# Shaping a minibinder against an NTF2 family protein

The target is a nuclear transport factor 2 (NTF2) family protein from a Chloroflexota bacterium, and the binder is a 91-residue minibinder.

Target sequence: MKRSATDEESIRGVATAYLESWLDGDGERMRGALHPDLAKRGLDYADGRPSGVHHLTADYMGRSAAKGPRPQFARTCEVTVLDIADNIASVKVMSEPFVDYLHLAKLEGRWSIVNVLYEDREPAN

Starting design: KLTADEWLSFDRRDLKPLARQVRRAVRARRKAEGGKLSTREALRIAYEVLREQFDSREVAREAANVIVYYAFRRNGDVLSFDDLSDDDDDQ

Here is the predicted structure of the unmutated complex.
């Protein structure tokens, strides 16, 4: 029996796995959090100001995560579930280096990340 | 310049020359600053060294994050910028 609270727990787990897999260099766990058709976008900067958008794929995220762990970053992972519908959700993840906005979808009973928009916290001081 | 595909294909042998470059730059700055350097400053230096070698700022930043680990790891996941040794275990 699935309820909103059970979905919220799963959604939080997927969002946490997304960040922790990157910190740990765990490419398989990263891929497990992502839908294969992930659309991830991030801001590019010029002169300290947003100037463009870059695009990343699930394959890039899995392979890049697998390059190695990143223990220089604190493991803080602040997950805020912004809204949950029946089969989609919106989540904010704040970590030491990033602010990530995620869209998740439930497909065949499984939640995964289908969109990301993120920015660097470094330019914000 | 290195591309994202080339970076994603790198193995440990490919990382060593980049790690040496990063180590040298960080240690030179640390010496110039009186022997102290924060992790944030080390990451900035790593990025500065690597951004000229990659065709994408995003890939250079991801590479810097990983390469700092390889350049300065000492005890599993613990980083140290205090050692003056340049020895590589694989050399």
């Amino acid at each position: 029996m699935k309820r909103s609270a059970t979905d919220e727990e799963s959604i939080r787990g997927v969002a946490t796995a997304y960040l922790e897999s990157w910190l740990d260099g765990d490419g398989e766990r990263m891929r497990g959090a992502l839908h294969p058709d992930l659309a991830k976008r991030g801001l590019d900067y010029a002169d300290g100001r947003p100037s463009g958008v870059h695009h990343l794929t699930a394959d890039y995220m899995g392979r890049s995560a697998a390059k190695g762990p990143r223990p220089q970053f604190a493991r803080t992972c602040e997950v805020t579930v912004l809204d949950i519908a029946d089969n989609i959700a919106s989540v904010k993840v704040m970590s030491e280096p990033f602010v990530d906005y995620l869209h998740l979808a439930k497909l065949e009973g499984r939640w995964s990340i289908v969109n990301v928009l993120y920015e660097d916290r470094e330019p914000a001081n | 310049k290195l591309t994202a595909d080339e970076w994603l294909s790198f193995d440990r042998r490919d990382l060593k020359p980049l790690a040496r470059q990063v180590r040298r730059a960080v240690r030179a700055r640390r010496k110039a600053e009186g022997g102290k350097l924060s992790t944030r400053e080390a990451l900035r230096i790593a990025y500065e060294v690597l951004r000229e070698q990659f065709d994408s700022r995003e890939v250079a930043r991801e590479a810097a994050n990983v390469i700092v680990y390889y350049a300065f790891r000492r005890n599993g996941d613990v980083l140290s910028f205090d050692d003056l040794s340049d020895d590589d275990d694989d050399q």

The starting design sits with helix 4 across the target. From this helix, E62 hydrogen-bonds to target W22 and S64 and forms a salt bridge with target R70, while R61 pairs with target D120. On binder helix 1, W7 and L8 rest against the target helix running from Y60 to K67. Binder L43, on helix 3, and Y69, on helix 4, meet the target loop from P69 to F73, as do binder loop residues D77 and L79.

Every structure and outcome here comes from computational prediction, and none from an assay. Each trial adds mutations to the parent sequence, the best design so far, and is compared with it.

## Helix 1, helix 4 and the following loop

Problem: In trial 1, what does W7→Y + S9→W + R61→K do to the starting design?

Solution: The variant ranks far lower, and the parent sequence stays. W7 lies against target K67, S9 only grazes target R63 and K67, and R61 pairs with target D120. Tyrosine and lysine preserve much of the old chemistry, so tryptophan's bulk at 9 is a suspect, but the variant cannot be placed reliably enough to tell.

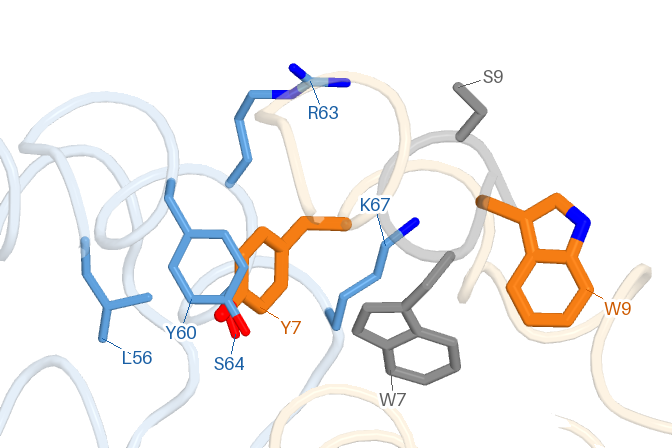
W7→Y and S9→W, overlaid on the parent pose near target R63 and K67, with old side chains gray, new ones orange and target residues blue. Throughout, dashed lines are the polar contacts of just the one model drawn; a bond that most other predictions lack is treated as absent in the text.

Problem: How does L8→Y + E62→V + V68→A fare in trial 2?

Solution: Predicted affinity falls sharply, and the pose becomes uncertain. Valine cannot reproduce E62's hydrogen bonds or its salt bridge to target R70, a plausible cost. Tyrosine may also crowd the place L8 fills against target Y60, R63 and S64. V68 has little contact to lose.

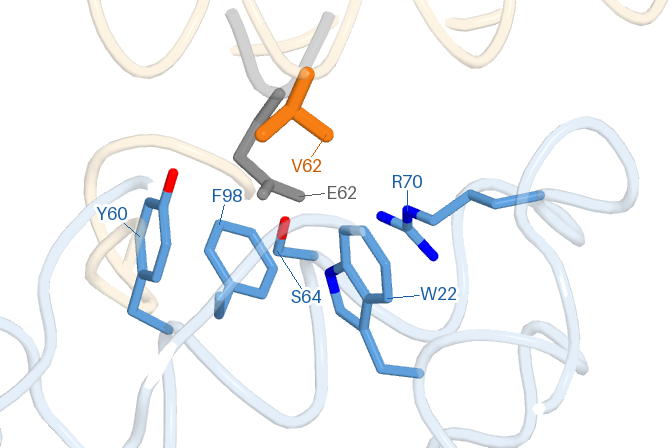
E62→V, overlaid on the parent pose among target W22, S64 and R70.

Problem: Trial 3 makes E62→D + D77→G + L79→V. What follows?

Solution: It scores far below the parent sequence. The shorter D62 keeps the links to target S64 and R70 and trades target W22 for Y60. The smaller loop residues let go of target P71 and Q72, the binder shifts, and its V66 and Y70 leave target K67. Since the salt bridge survives, the loop mutations look the likelier cause.

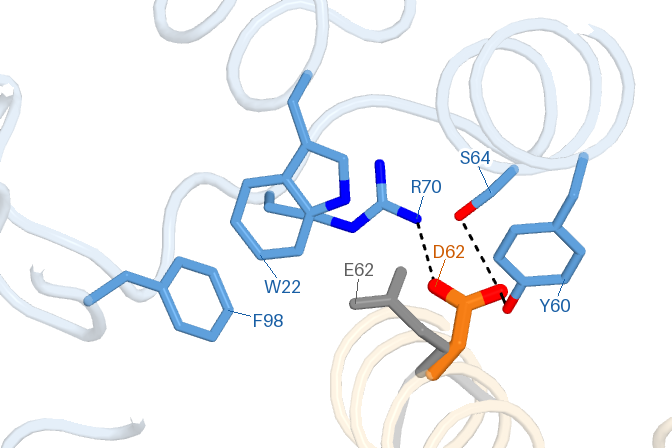
E62→D beside target W22, Y60, S64 and R70.

Problem: What comes of L8→K + L43→I + E62→H in trial 4?

Solution: This is expected to be a much weaker binder, and no dependable pose emerges. Histidine removes the negative charge facing target R70, lysine brings a positive one near target R63, and isoleucine reshapes the side chain touching target Q72 and F73. Any of these could contribute.

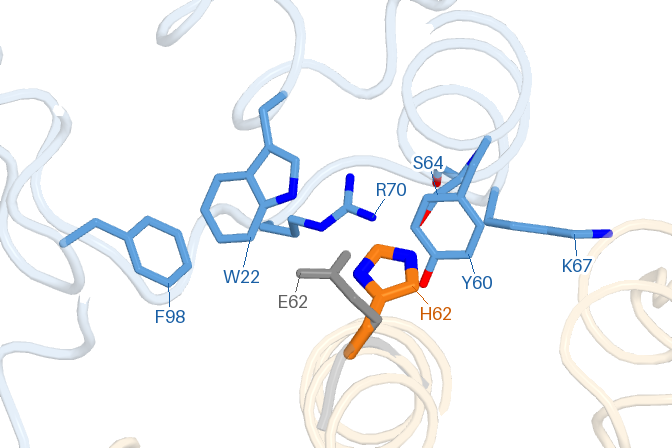
E62→H, overlaid on the parent pose near target W22, S64 and R70.

Problem: Where does trial 5, R57→Y + V59→L + L79→N, rank?

Solution: It ranks far below the starting design, which remains the parent sequence. Originally R57 hydrogen-bonds to the backbone of target Y45, V59 brushes target Y60, and L79 covers target P71 and Q72. Polar asparagine may suit a proline surface poorly, but with the pose unresolved the cause stays open.

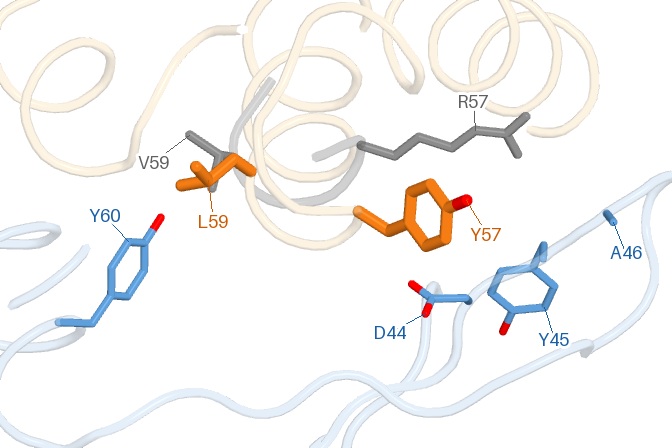
R57→Y and V59→L near target Y45 and Y60.

## Along helix 4

Problem: In trial 6, how does the design respond to E58→H + V68→W + V78→A?

Solution: The modelled interaction gets stronger, and this becomes the parent sequence. H58 stays against target H54 but gives up glutamate's hydrogen bond to target Y118. W68 lays a broad ring on target Q72, which valine hardly reaches, while loop position 78 stays off the target. Binder Y47 and R61 gain hydrogen bonds to the backbone of target N125 and E122, respectively. The added surface and bonds may explain the gain, though no mutation is tested alone.

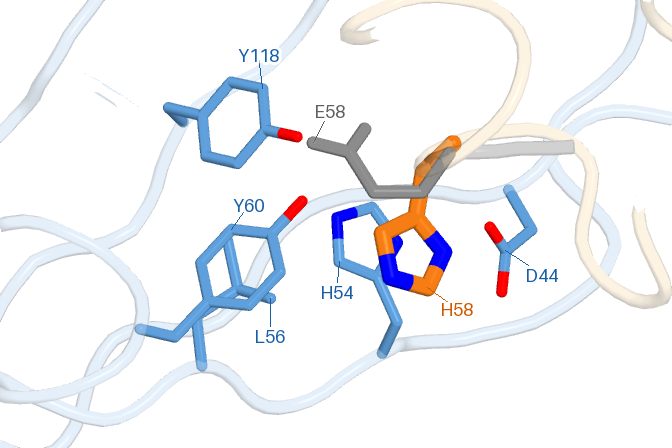
E58→H near target H54, L56 and Y118.

Problem: What is the effect of R57→P + E62→D + N65→D in trial 7?

Solution: Predicted affinity is about level, so the parent sequence stays. P57 gives up arginine's contacts with target Y45 and N125. D62 loses the salt bridge to target R70 here, but touches target W22 and hydrogen-bonds to target Y60. D65 keeps asparagine's contacts with target Q72 and F73. Binder V66 now reaches target R70, which may offset some losses.

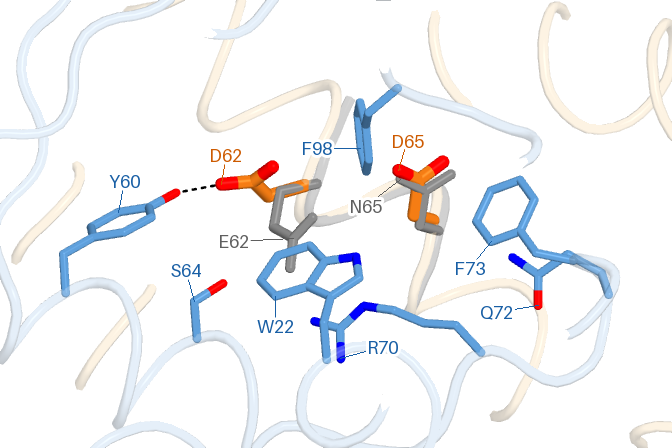
E62→D and N65→D among target W22, Y60, R70, Q72 and F73.

Problem: Trial 8 brings R57→L + E62→M + W68→L. How does it compare?

Solution: The modelled interaction gets much weaker. Nonpolar M62 touches target F98 in place of glutamate's bonds to target W22 and R70. L68 falls away from target Q72, and L57 only skims target Y45. New hydrogen bonds from binder H58 to target Y60 and Y118 apparently cannot compensate.

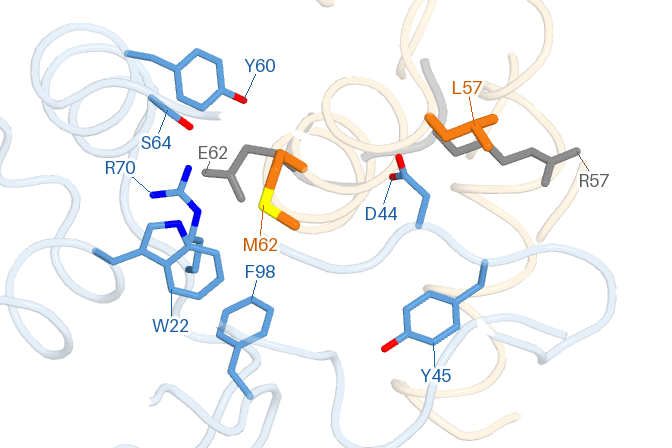
E62→M and R57→L near target W22, Y45, R70 and F98.

Problem: What happens with W7→Y + R57→N + N65→Y in trial 9?

Solution: The variant scores about even and is not kept. Y7 holds target K67 as tryptophan does, while N57 loses the bond to target Y45. Y65 retains target Q72 and F73 and spreads onto target W22, R70 and F98. This mostly aromatic patch seems to accept a ring, but the extra contact brings no net gain.

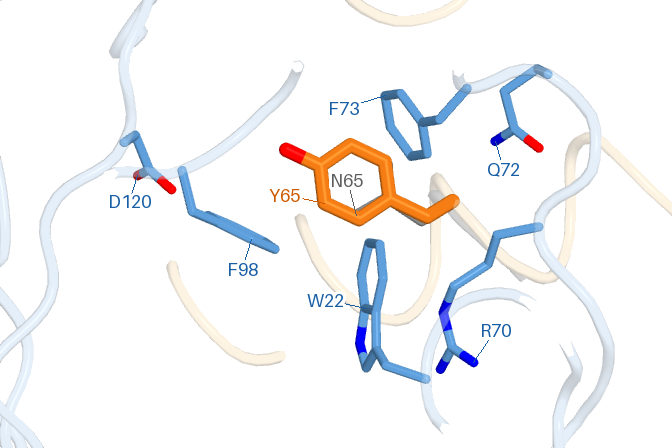
N65→Y among target W22, R70, F73 and F98.

## Helix 3 and the middle of helix 4

Problem: How does trial 10, Y47→H + E62→D + Y70→R, turn out?

Solution: It ranks lower. D62 keeps the salt bridge to target R70 and hydrogen-bonds to target Y60 and S64. On helix 3, the smaller H47 loses tyrosine's hold on target A124 and N125, and arginine at binder position 70 drops the bond to target K67's backbone. The missing tyrosines are the likelier explanation.

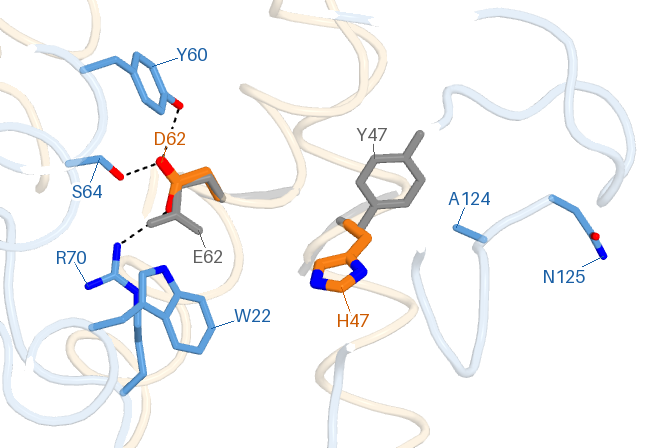
E62→D and Y47→H with target Y60, S64, R70, A124 and N125.

Problem: In trial 11, what results from R40→E + R51→Y + E62→K?

Solution: A far weaker binder is expected, and its position on the target is unclear. In the parent sequence, R40 pairs with target E122, E62 pairs with target R70, and R51 bonds to target N125's backbone. Reversing the charges at 40 and 62 probably turns attraction into repulsion.

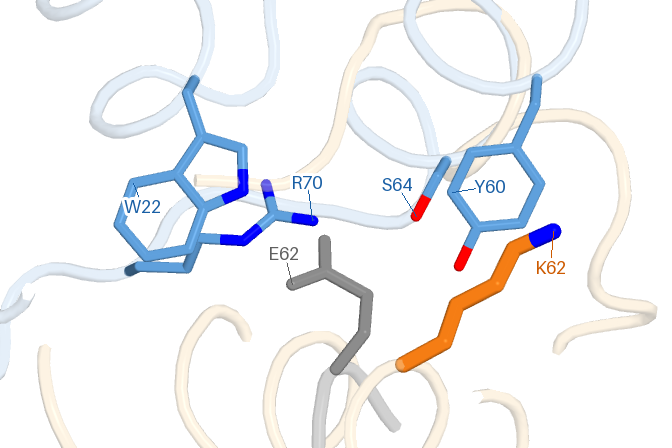
E62→K, overlaid on the parent pose near target W22 and R70.

Problem: What does trial 12 show for L43→Q + R61→E + E62→Q?

Solution: Predicted affinity falls steeply. Q62 hydrogen-bonds to target W22 and R70 but has no charge for a salt bridge. E61 loses the bond to target E122's backbone and puts an acid beside target D120. Q43 keeps target Q72 but leaves F73. Poorer charge matching is a reasonable reading.

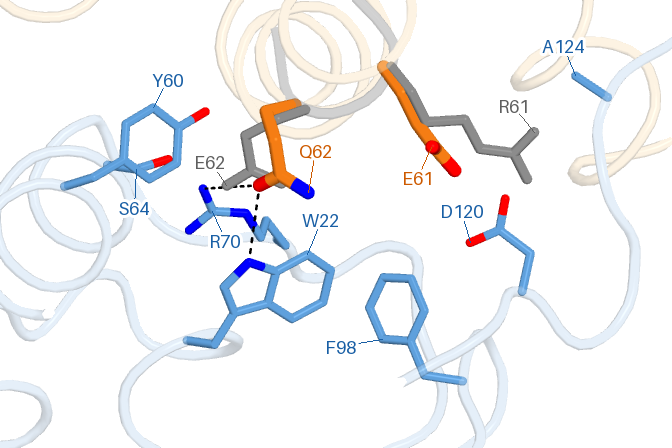
E62→Q and R61→E near target W22, R70 and D120.

Problem: Trial 13 combines F10→M + A42→V + E62→D. Where does it land?

Solution: It scores above the parent sequence and replaces it. D62 exchanges target W22 for hydrogen bonds to target Y60 and S64, still pairing with target R70. M10 keeps the backbone bond to target K67, and position 42 remains off the interface. Binder S9 now bonds to target R63, and binder V59 settles against target Y60. A closer fit to this target helix may be the benefit, but E62→D also appears in level and losing variants, so it cannot take sole credit.

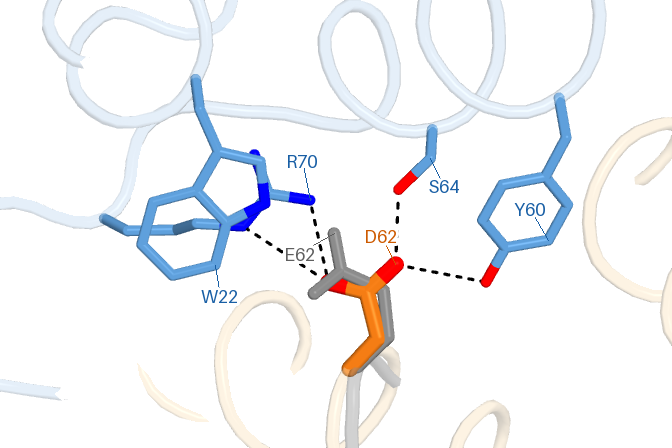
E62→D among target W22, Y60, S64 and R70.

## Around the rim of the interface

Problem: How does D5→E + R61→K + N75→S perform in trial 14?

Solution: The ranking hardly moves, and the parent sequence stays. E5, on helix 1, preserves the salt bridge to target R63. K61 matches arginine's links to target D120 and E122, and loop position 75 has no lasting contact either way. Keeping each charge appears sufficient here.

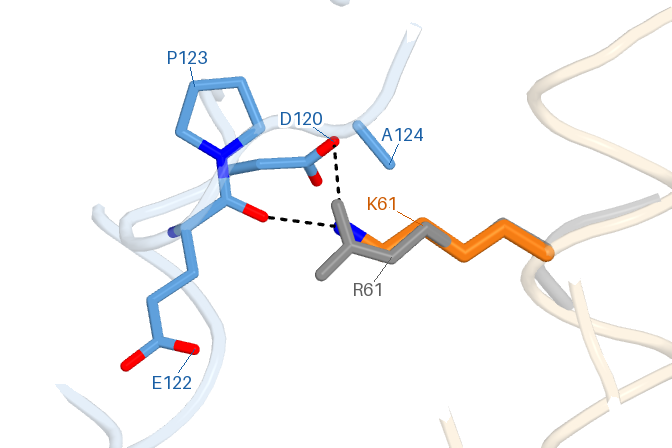
R61→K beside target D120 and E122.

Problem: In trial 15, what is the result of D5→E + D14→E + Y47→T?

Solution: The modelled interaction gets weaker. E5 still pairs with target R63, and position 14, on helix 2, stays clear of the target. Short T47 loses target A124 and N125, and binder V59 leaves target Y60. Together with trial 10, this suggests that tyrosine's reach matters at 47.

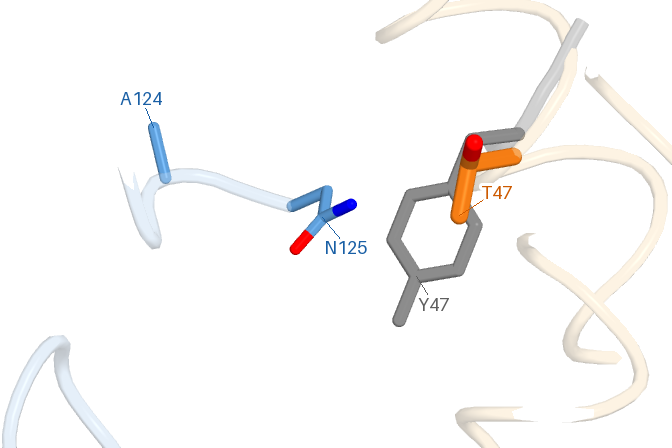
Y47→T near target A124 and N125.

Problem: What does D5→E + R51→E + N65→D yield in trial 16?

Solution: This variant scores below the parent sequence. E5 keeps its salt bridge, and D65 adds target R70 to its contacts with target Q72 and F73. E51 loses arginine's hydrogen bond to target N125's backbone, and binder Y47 loses its bond there too. A looser hold on the target's tail may contribute, though the mutations are not separated.

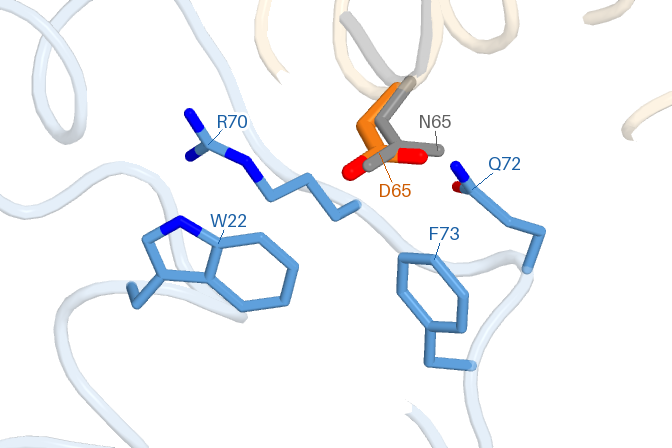
N65→D near target R70, Q72 and F73.

Problem: Trial 17 applies R51→E + Y69→V + L79→F. How does it rank?

Solution: It ranks about equal and is not carried forward. E51 again loses target N125, so that loss need not lower the ranking. V69 keeps target P71 but not P69, and F79 touches target P71 where leucine touches P69. Both still offer nonpolar surface to proline, and new contacts, such as binder W7 against target Y60, may balance the losses.

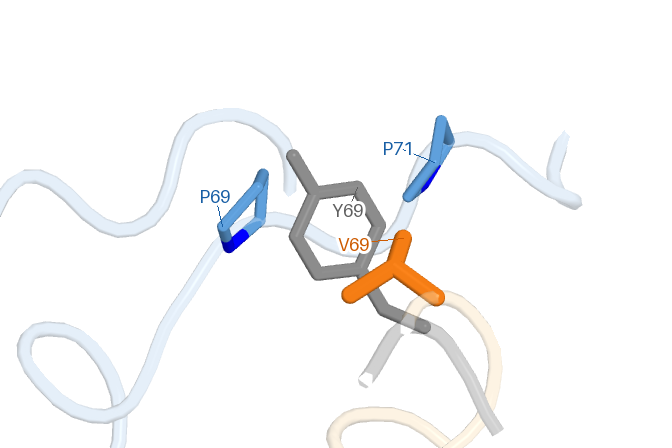
Y69→V beside target P69 and P71.

Problem: How does R61→K + V66→K + Y69→L fare in trial 18?

Solution: Predicted affinity falls a long way. K61 still pairs with target D120, L69 keeps only target P71, and binder Y47 leaves target N125. K66 adds a bond to target K67's backbone and touches target G68. Since trials 14 and 17 tolerate K61 and a smaller residue at 69, suspicion falls on K66, which sets a positive charge beside a target lysine.

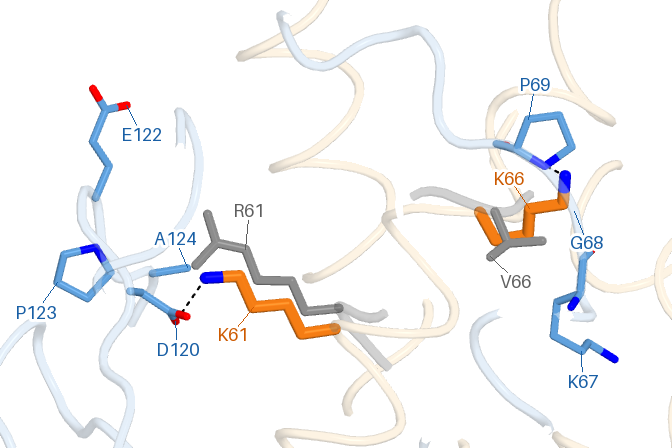
V66→K and R61→K near target K67, G68 and D120.

## What this target wants

The best design comes from trial 13 and carries F10→M + A42→V + E58→H + E62→D + V68→W + V78→A. It ranks far higher than the start, with a confidently predicted interface.

Final design: KLTADEWLSMDRRDLKPLARQVRRAVRARRKAEGGKLSTREVLRIAYEVLREQFDSRHVARDAANVIWYYAFRRNGDALSFDDLSDDDDDQ

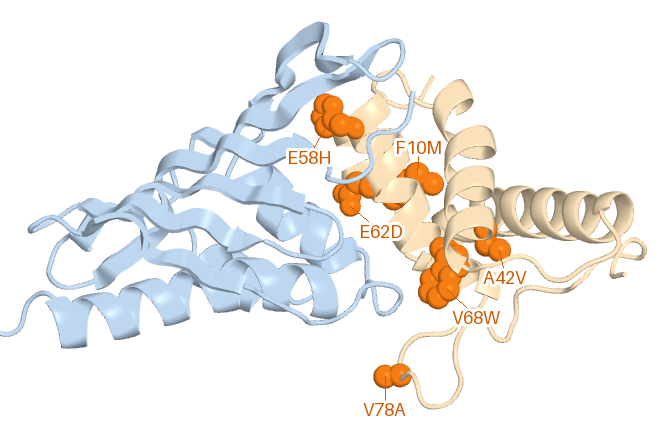
The final complex, with the target pale blue, the binder pale orange and side chains that differ from the start as orange spheres.

The predictions favor an acid at binder position 62, facing target R70, and arginine or lysine at 61, facing target D120. They favor Y47 against the target's tail and nonpolar side chains at 69 and 79 against its proline loop. H58 and W68 arrive together in a gain, meeting target H54 and Q72. The best design also keeps L8 against the target helix and V66 and Y70 at target K67. Positions 7, 57 and 65 accept some variety.

The predictions disfavor variants that remove the acid at 62, reverse the charge at 40 or 61, shorten Y47, trim the loop at 77 and 79, or put lysine at 66. Because mutations always come in groups, each of these preferences is an inference.